Side-chain replacements in an antibody Fv modeled against a Leptospiraceae thioesterase

A helix-borne arginine of the target, a thioesterase from a Leptospiraceae bacterium, met both charges on the starting antibody, forming a salt bridge with an aspartate while lying near a lysine. All structures were computed, so every effect on binding is a prediction rather than a measurement.

Target: MIYYPVEVRFQDLDAFGHVNNAIFLTYCEQARVRYYDSLFPLKSALDFPFLLVHAELDYKKPVTILDQVEVGIGVGRIGGASWDFHYEVRNQKDGFIHCSARTVQAYWDHEKQSTAPIRADLRSALEKGIFKGK

Starting Fv: VH: QVQLVQSGAEVKKPGSSVKVSCKASGGSSNDDFSSWVRQAPGQGLEWMGRINTDSGNTNYAQKFQGRVTITADKSTSTAYMELSSLRSEDTAVYYCARDQIHYLPGFLFFFMDVWGQGTAVTVSS VL: DIQMTQSPSSLSASVGDRVTITCRASQSILNYLSWYQQKPGKAPKLLIYAASRLQSGVPSRFSGSGSGTDFTLTITSLQPEDFATYYCQQTLEAPFTFGQGTKVEIK

Backbone model:
């Protein structure tokens, strides 16, 4: 997995001072953008070809404003027009996993406004990034 | 709370270079994108370029291509902008800013939500 | 490059006035537009992104509208702290160009 530091913001928190459950998807989303840009530098907002079609999260321990966390992202199964990412939101100090996640992305063609088969260069990059079992 | 602290004012001669630093303060290391903007005296804002601090990938405005170099050092949470072959029209305040990413399905937004205090650079003979 | 043109270049207004500033893009930028406020000697401050979304901590008297090529920033009841220069910025594609600015001055 590749790990990206995450900023926990006051607006991320619920009334109990814990990161809102839905905000963990925002952290995963930030990781997807950083992952893609590192491979294919974005010049336009329309160059980002990921359409999220499914998400699953397991919440293990609340995150607070005092926690220093990072999100790991790795590639799972790759289909014709869609693929999996796996995530872990872990504590930077001790490696404790606060949340684990899986998302399914479809390749989005902005010109056609539709899903499409994964672009060949992106497929090649995803294949190199496949996360293997521990 | 993240703050961006820039290096101090500089006076430079034509033909020289300037390197401005921008350090993230407040203990956060989540500098994913850093943008640079300048403002000549009495003028508007001019976007110069940005860096992805994870990869080192840069994007420069064509006007500055070949003269500007933006770099980042993640170990110190510091970004740098170097402008070479200085001319009098490069006299300006130079700002760094953090690019915030917001993704909605089909929409990817970058916006500069935290700005440094600015660094005045004067180019004179 | 996408050119951003603001109108007017400057305006004079009184406290309590409704102020409207326009920004036009040379080509469609959808809703990829931000508005900034800048006071003399200070860094710009983000007010609005995605054409109409108010940044956290920004007073509700500020609003943005528009899409495509024509955009508007509105201040519904001008306050003393709102006398500043306002910039639009397109955020669709690099270079992420700014408008030339609109100075709002006390009448």
């Amino acid at each position: 997995m590749i790990y990206y530091p995450v900023e926990v913001r006051f607006q991320d928190l619920d009334a109990f001072g814990h990161v809102n459950n839905a905000i963990f998807l925002t952290y995963c989303e930030q990781a997807r953008v950083r992952y893609y840009d590192s491979l294919f530098p974005l010049k336009s907002a329309l160059d980002f070809p990921f359409l999220l079609v499914h998400a699953e999260l397991d919440y293990k321990k609340p995150v607070t404003i005092l926690d220093q966390v990072e999100v790991g992202i790795g590639v799972g199964r790759i289909g014709g027009a869609s693929w999996d990412f796996h995530y872990e939101v872990r504590n930077q100090k001790d490696g404790f996993i606060h949340c684990s996640a899986r998302t399914v992305q479809a390749y989005w063609d902005h010109e056609k406004q539709s899903t499409a088969p994964i672009r060949a260069d992106l497929r090649s990059a995803l294949e190199k990034g496949i996360f293997k079992g521990k | 709370q993240v703050q961006l602290v820039q290096s101090g004012a500089e006076v430079k001669k034509p033909g020289s270079s300037v390197k401005v630093s921008c350090k993230a303060s407040g203990g956060s290391s989540n500098d994913d994108f850093s943008s640079w903007v300048r403002q000549a005296p009495g003028q508007g804002l001019e976007w110069m370029g940005r860096i992805n601090t994870d990869s080192g990938n840069t994007n420069y405005a064509q006007k500055f291509q070949g003269r500007v170099t933006i770099t980042a050092d993640k170990s110190t949470s510091t970004a740098y902008m170097e402008l070479s072959s200085l001319r009098s029209e490069d006299t300006a305040v130079y700002y760094c800013a953090r690019d915030q990413i917001h993704y909605l399905p089909g929409f990817l937004f970058f916006f500069m939500d935290v700005w440094g205090q600015g660094t005045a650079v004067t180019v004179s003979s | 490059d996408i050119q951003m043109t603001q109108s007017p270049s400057s305006l004079s207004a009184s406290v309590g006035d409704r102020v409207t500033i326009t920004c036009r893009a040379s080509q469609s930028i959808l809703n990829y537009l931000s508005w900034y406020q800048q006071k003399p000697g200070k860094a710009p401050k983000l007010l609005i992104y995605a054409a109409s979304r108010l940044q956290s901590g920004v007073p509700s008297r500020f609003s943005g509208s528009g899409s495509g090529t024509d955009f508007t920033l509105t201040i519904t009841s001008l306050q003393p702290e709102d006398f500043a220069t306002y910039y639009c910025q397109q955020t669709l594609e690099a270079p992420f160009t700014f408008g030339q600015g609109t100075k709002v001055e006390i009448k």

That arginine was R34. Numbering is sequential along each chain. Antibody residues and replacements are prefixed VH or VL, with one prefix covering a joined series; unprefixed residues belong to the target. Each mutant was built on and compared with the baseline, the best design up to that point.

(1) The predicted binding outcome for VH Q100Y was a gain over the starting design. The CDR-H3 glutamine had hydrogen-bonded to R9, whereas the tyrosine lay against it. An aromatic ring offers arginine a broad surface, which probably outweighed the lost bond. This mutant became the baseline.

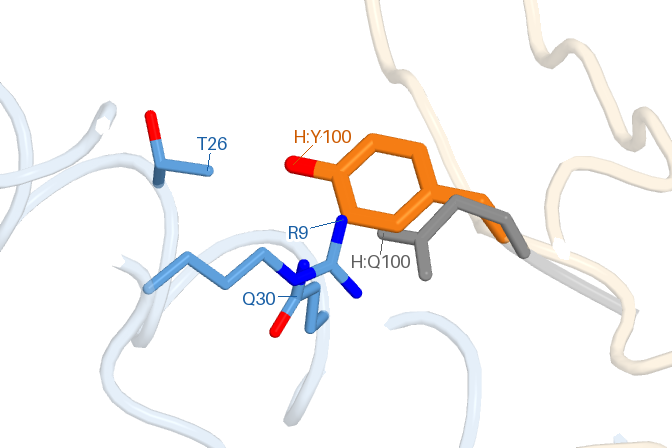
VH Q100Y near R9, T26 and Q30, with the old side chain gray, the new one orange and target residues blue. In every panel, a dashed line is a polar contact in that particular model; the discussion ignores those that don't recur across predictions.

(2) VH N30V + I101P + Y103F was predicted to be a much weaker binder than the baseline. The original residues had contacted P5 (VH N30), V33 and R34 (VH I101), and E29, F48 and the F50 backbone (VH Y103). The mutant could not be placed reliably, leaving the cause unresolved, and it was discarded.

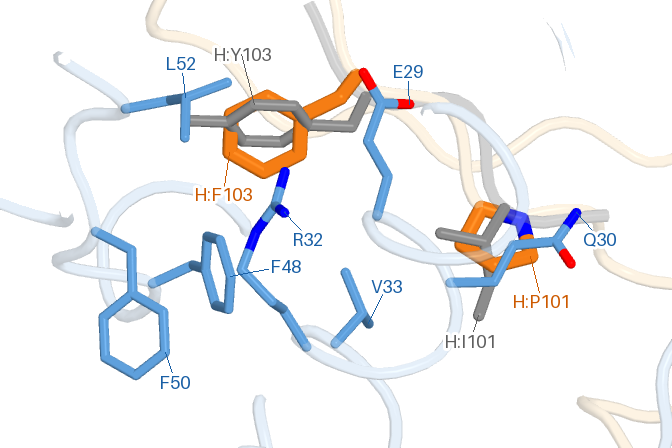
VH Y103F and VH I101P near E29, Q30, V33, F48 and F50.

(3) VH F33Y + Y100N + H102P + G106S reduced predicted binding. VH Y33 added a hydrogen bond to D37, while VH P102 and VH S106 only grazed Q30 and E29. However, VH N100 lost hold of R9, the antibody shifted, and the salt bridge from VH D54 to R34 broke. These losses plausibly outweighed the new contacts, and the baseline stood.

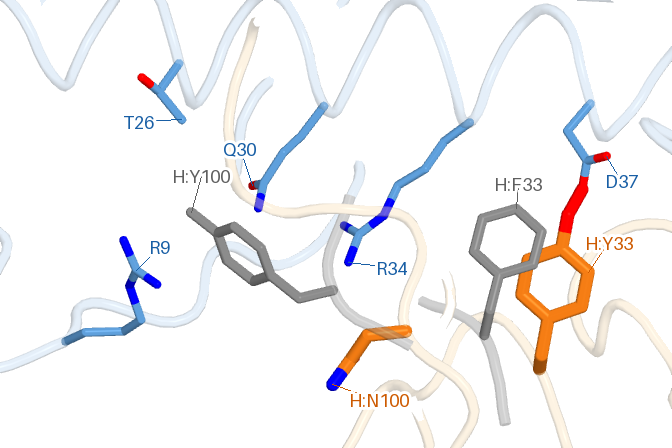
VH F33Y and VH Y100N with R9, Q30, R34 and D37.

(4) Swapped into the baseline, VH S28N + N30V left predicted binding essentially unchanged. In CDR-H1, the asparagine hydrogen-bonded to the backbone of V6, which serine had only brushed, and the valine extended a contact with P5 to V6 and E7. The extra contacts brought no evident benefit, and the pair was not kept.

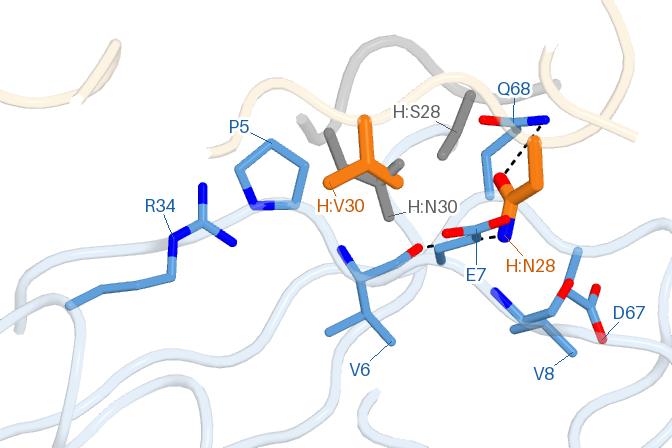
VH S28N and VH N30V beside P5, V6 and E7.

(5) For VH S28N + S34L + Y103F, the computed outcome was a gain. VH N28 hydrogen-bonded to Q92 and the backbones of V6 and V69. VH F103 gave up the hydroxyl's bond to the F50 backbone but added nonpolar contact with V33, retaining E29 and F48. VH position 34 made no lasting target contact with either side chain. The benefit could not be assigned to one replacement, and all three were carried forward.

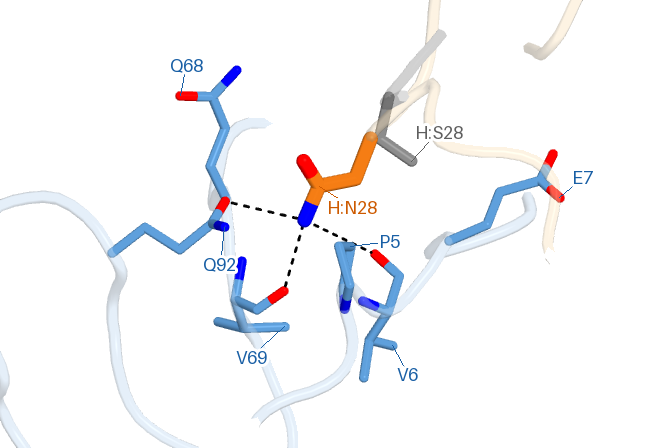
VH S28N among P5, V6, V69 and Q92.

(6) VH N30D + Y100F + F103L with VL L92Q was modeled as a far weaker binder. It removed the VH Y100 hydroxyl, in a baseline where that residue hydrogen-bonded to R9 and Q30, and the VH F103 ring. It also put a charge beside P5 and a polar side chain where VL L92 had met L46. Any of these might have mattered, but no dependable binding geometry emerged. The mutant was dropped.

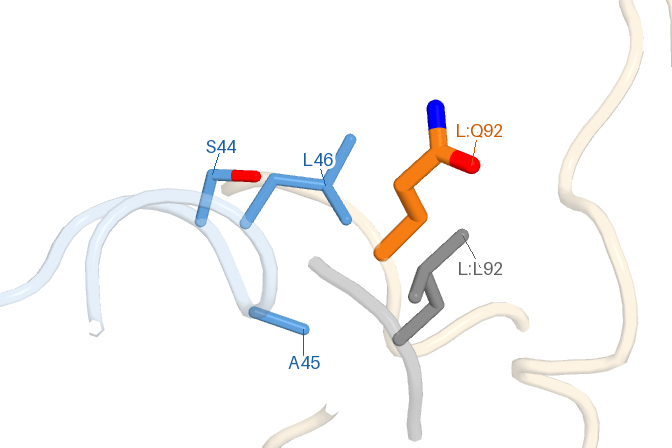
VL L92Q beside S44, A45 and L46.

(7) VH I101P alone sharply reduced predicted binding. Isoleucine had rested against Q30, V33 and R34; proline kept only the V33 contact and the backbone hydrogen bond to Q30. The bond from VH Y100 to R9 also disappeared. In this background, the shorter, more constrained residue may have disturbed the seating of CDR-H3. Isoleucine was retained.

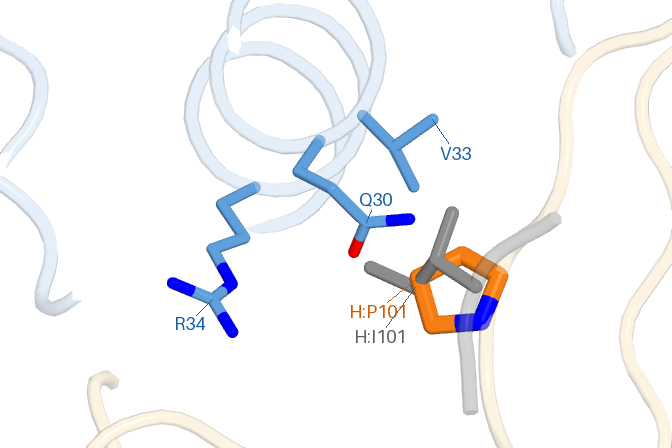
VH I101P with Q30, V33 and R34.

(8) Introducing VH D32Y + S55T + F103Y + F110W did not appreciably alter computed binding. VH Y32 traded a salt bridge with R34 for a hydrogen bond to D37, and VH T55 stayed against S38. VH Y103 regained the F50 backbone but left V33, while the larger VH W110 reached L42, S44 and A45. CDR-H2 lost its hydrogen bonds to S38. Gains and losses apparently balanced, and nothing was adopted.

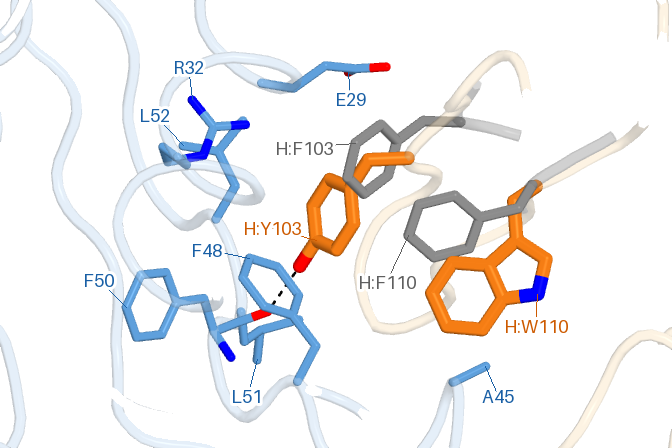
VH F103Y and VH F110W with E29, A45, F48 and F50.

(9) The predicted outcome for VH R98H + I101L with VL L92R was a large loss. VH R98 had formed a salt bridge with E7, which a shorter, mostly neutral histidine would struggle to maintain. The other replacements reshaped the side chain against V33 and set a charge beside nonpolar L46. With the mutant's placement uncertain, these explanations remained conjectural. It was not kept.

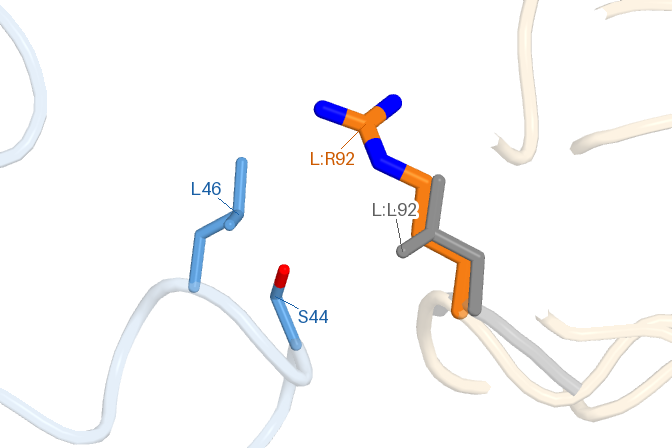
VL L92R beside S44 and L46.

(10) VH N28W + R98K was expected to bind far more weakly than the baseline. Tryptophan could hardly reproduce the asparagine's hydrogen bonds to V6, V69 and Q92. Lysine kept the charge facing E7 but lacked arginine's reach and forked end. No trustworthy complex was obtained to separate these effects, and the baseline stood.

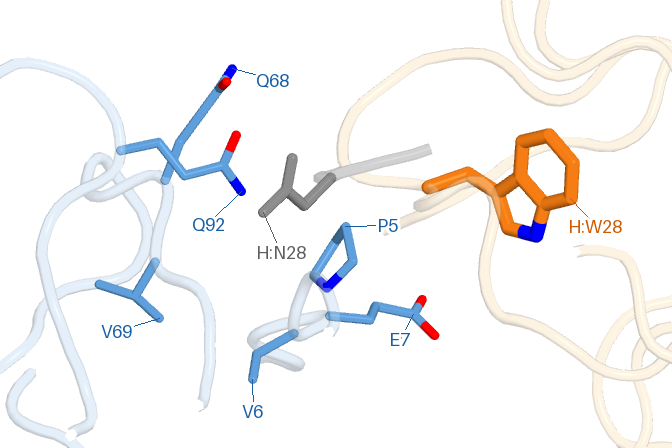
VH N28W with P5, V6, V69 and Q92.

(11) VH D54E + Y100G + F103D greatly reduced modeled binding. VH E54 still touched Y4 but lost the R34 salt bridge, and VH G100 had no side chain for R9 or Q30. VH D103 paired with R32, yet abandoned V33 and F48 and sat near the like-charged E29. The new ion pair apparently could not offset these costs, and the mutant was discarded.

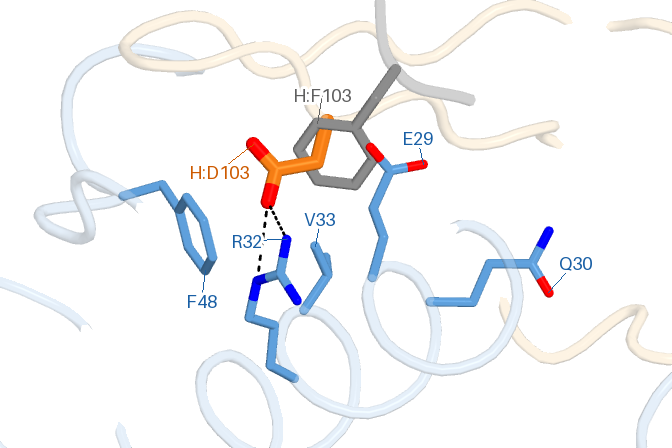
VH F103D among E29, R32, V33 and F48.

(12) Placed in the baseline, VH N30V + D32P boosted predicted binding. VH V30 contacted V6 and E7 in addition to P5, and its backbone hydrogen-bonded to R34. VH P32 stayed against R34 without the aspartate's salt bridge, while VH N28 lost its bonds to V69 and Q92. Because the valine had appeared in the neutral mutant 4, the proline, perhaps by stiffening CDR-H1, or the altered background may have been needed. Both were carried forward.

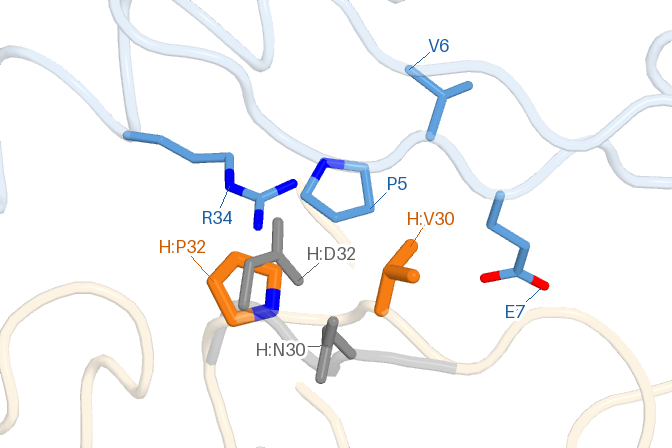
VH N30V and VH D32P with P5, V6, E7 and R34.

(13) On the updated baseline, the predicted outcome for VH I101P was essentially no change. Proline only skimmed Q30 and V33, losing the isoleucine's R34 contact and backbone bond to Q30, while VH F33 gained contact with R34. The contacts did not readily explain the contrast with mutant 7; the cost of proline evidently depended on the background. Isoleucine stayed.

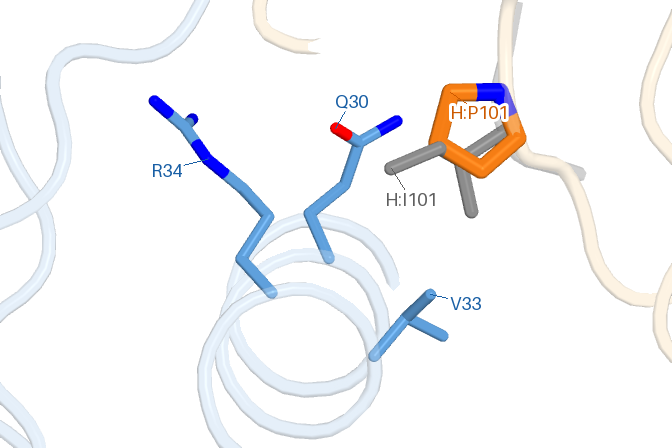
VH I101P beside Q30, V33 and R34.

(14) VH N59F with VL A94Q was predicted to be a stronger binder. The phenylalanine lay against K43, which asparagine had scarcely reached, probably using the lysine's long hydrocarbon stem. VL Q94 preserved the backbone pairing with K43 and added a hydrogen bond to the L42 backbone. Both replacements thus engaged the same target loop, and they entered the baseline together.

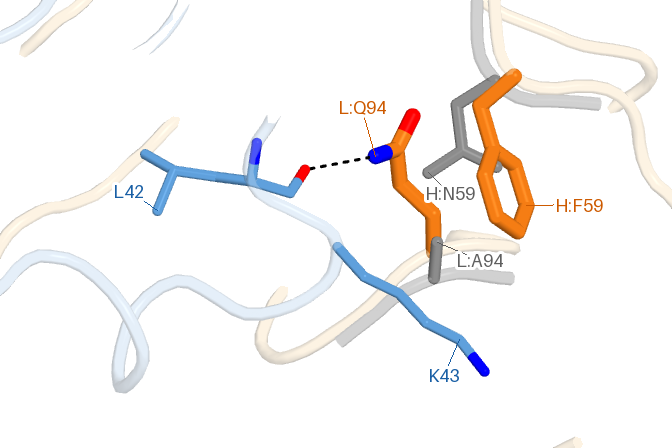
VL A94Q and VH N59F at L42 and K43.

(15) VH N28S + F59N + F103Y, which restored three starting residues, reduced computed binding. VH S28 lost the hydrogen bond to the V6 backbone, VH N59 exchanged the K43 contact for a bond to the L42 backbone, and VH Y103 kept E29 but left V33 and F48. This supported the earlier replacements as a group, and they were retained.

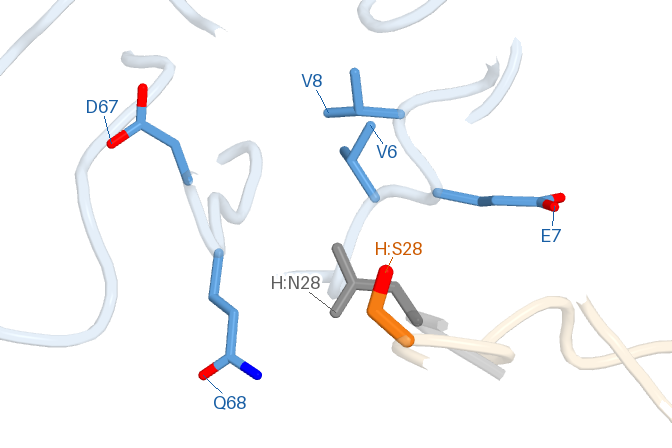
VH N28S near V6, E7 and Q68.

(16) Swapped into the baseline, VH H102G + P105D + F107L + F111Y strengthened predicted binding. None of these CDR-H3 positions made sustained contact with the target before or after. Nearby, however, VH F103 gained Q30 and VH L108 gained A45, suggesting an indirect effect on loop shape. All four were carried forward.

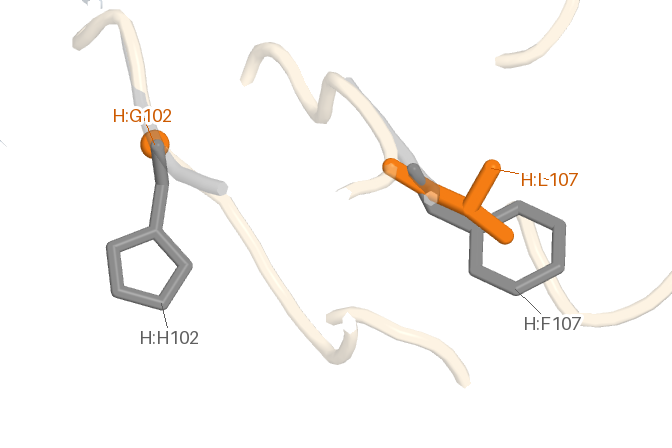
VH F107L and VH H102G, with no target residue near enough to be drawn.

(17) For VH N57F with VL Y32W, the modeled outcome was about even with the baseline. VH F57 added S38 to the asparagine's contact with P41, while VL W32 met A45 and L46 just as tyrosine had. VH N28 lost its bond to the V69 backbone. Larger rings offered no apparent advantage here, and neither was adopted.

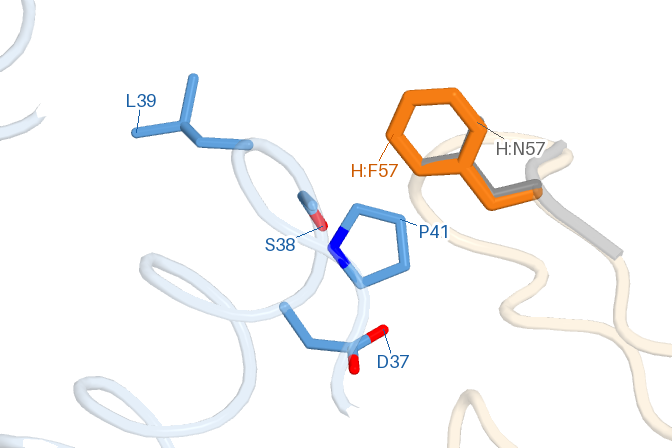
VH N57F beside D37, S38 and P41.

Mutant 16 was the best design overall, with a confidently modeled interface and far better predicted binding than the start. It carried VH S28N + N30V + D32P + S34L + N59F + Q100Y + H102G + Y103F + P105D + F107L + F111Y and VL A94Q.

Final Fv: VH: QVQLVQSGAEVKKPGSSVKVSCKASGGNSVDPFLSWVRQAPGQGLEWMGRINTDSGNTFYAQKFQGRVTITADKSTSTAYMELSSLRSEDTAVYYCARDYIGFLDGLLFFYMDVWGQGTAVTVSS VL: DIQMTQSPSSLSASVGDRVTITCRASQSILNYLSWYQQKPGKAPKLLIYAASRLQSGVPSRFSGSGSGTDFTLTITSLQPEDFATYYCQQTLEQPFTFGQGTKVEIK

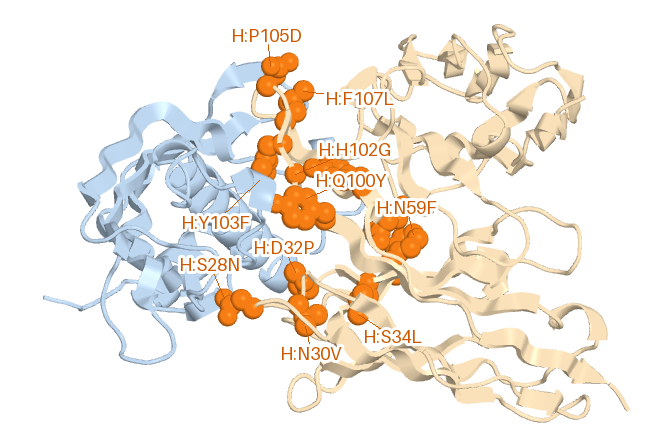
The final complex, with the target pale blue, the binder pale orange and side chains differing from the start as orange spheres.

The predictions favored nonpolar side chains along the target helix bearing E29, Q30 and V33, supplied by VH I101, VH F103 and VH L108. Beside this patch, they favored tyrosine at VH 100 against R9, the only gain isolated to one replacement. Charged partners were arginine at VH 98 for E7 and aspartate at VH 54 for R34, whereas the salt bridge from VH D32 was dispensable.

At the edges, the favored combinations placed a small amide at VH 28 against the V6 backbone, with valine at VH 30 and proline at VH 32. The stretch from L42 to L46 suited an aromatic ring at VH 59, a hydrogen-bonding glutamine at VL 94 and leucine at VL 92.

The models argued against small residues at VH 100, an acid at VH 103 near E29, polar or charged residues at VL 92, tryptophan at VH 28, and replacing VH R98 or VH D54, although all of these were tested only in combination. Proline at VH 101 was neutral at best. Extra contacts did not reliably improve predicted binding, while changes to CDR-H3 residues off the interface could.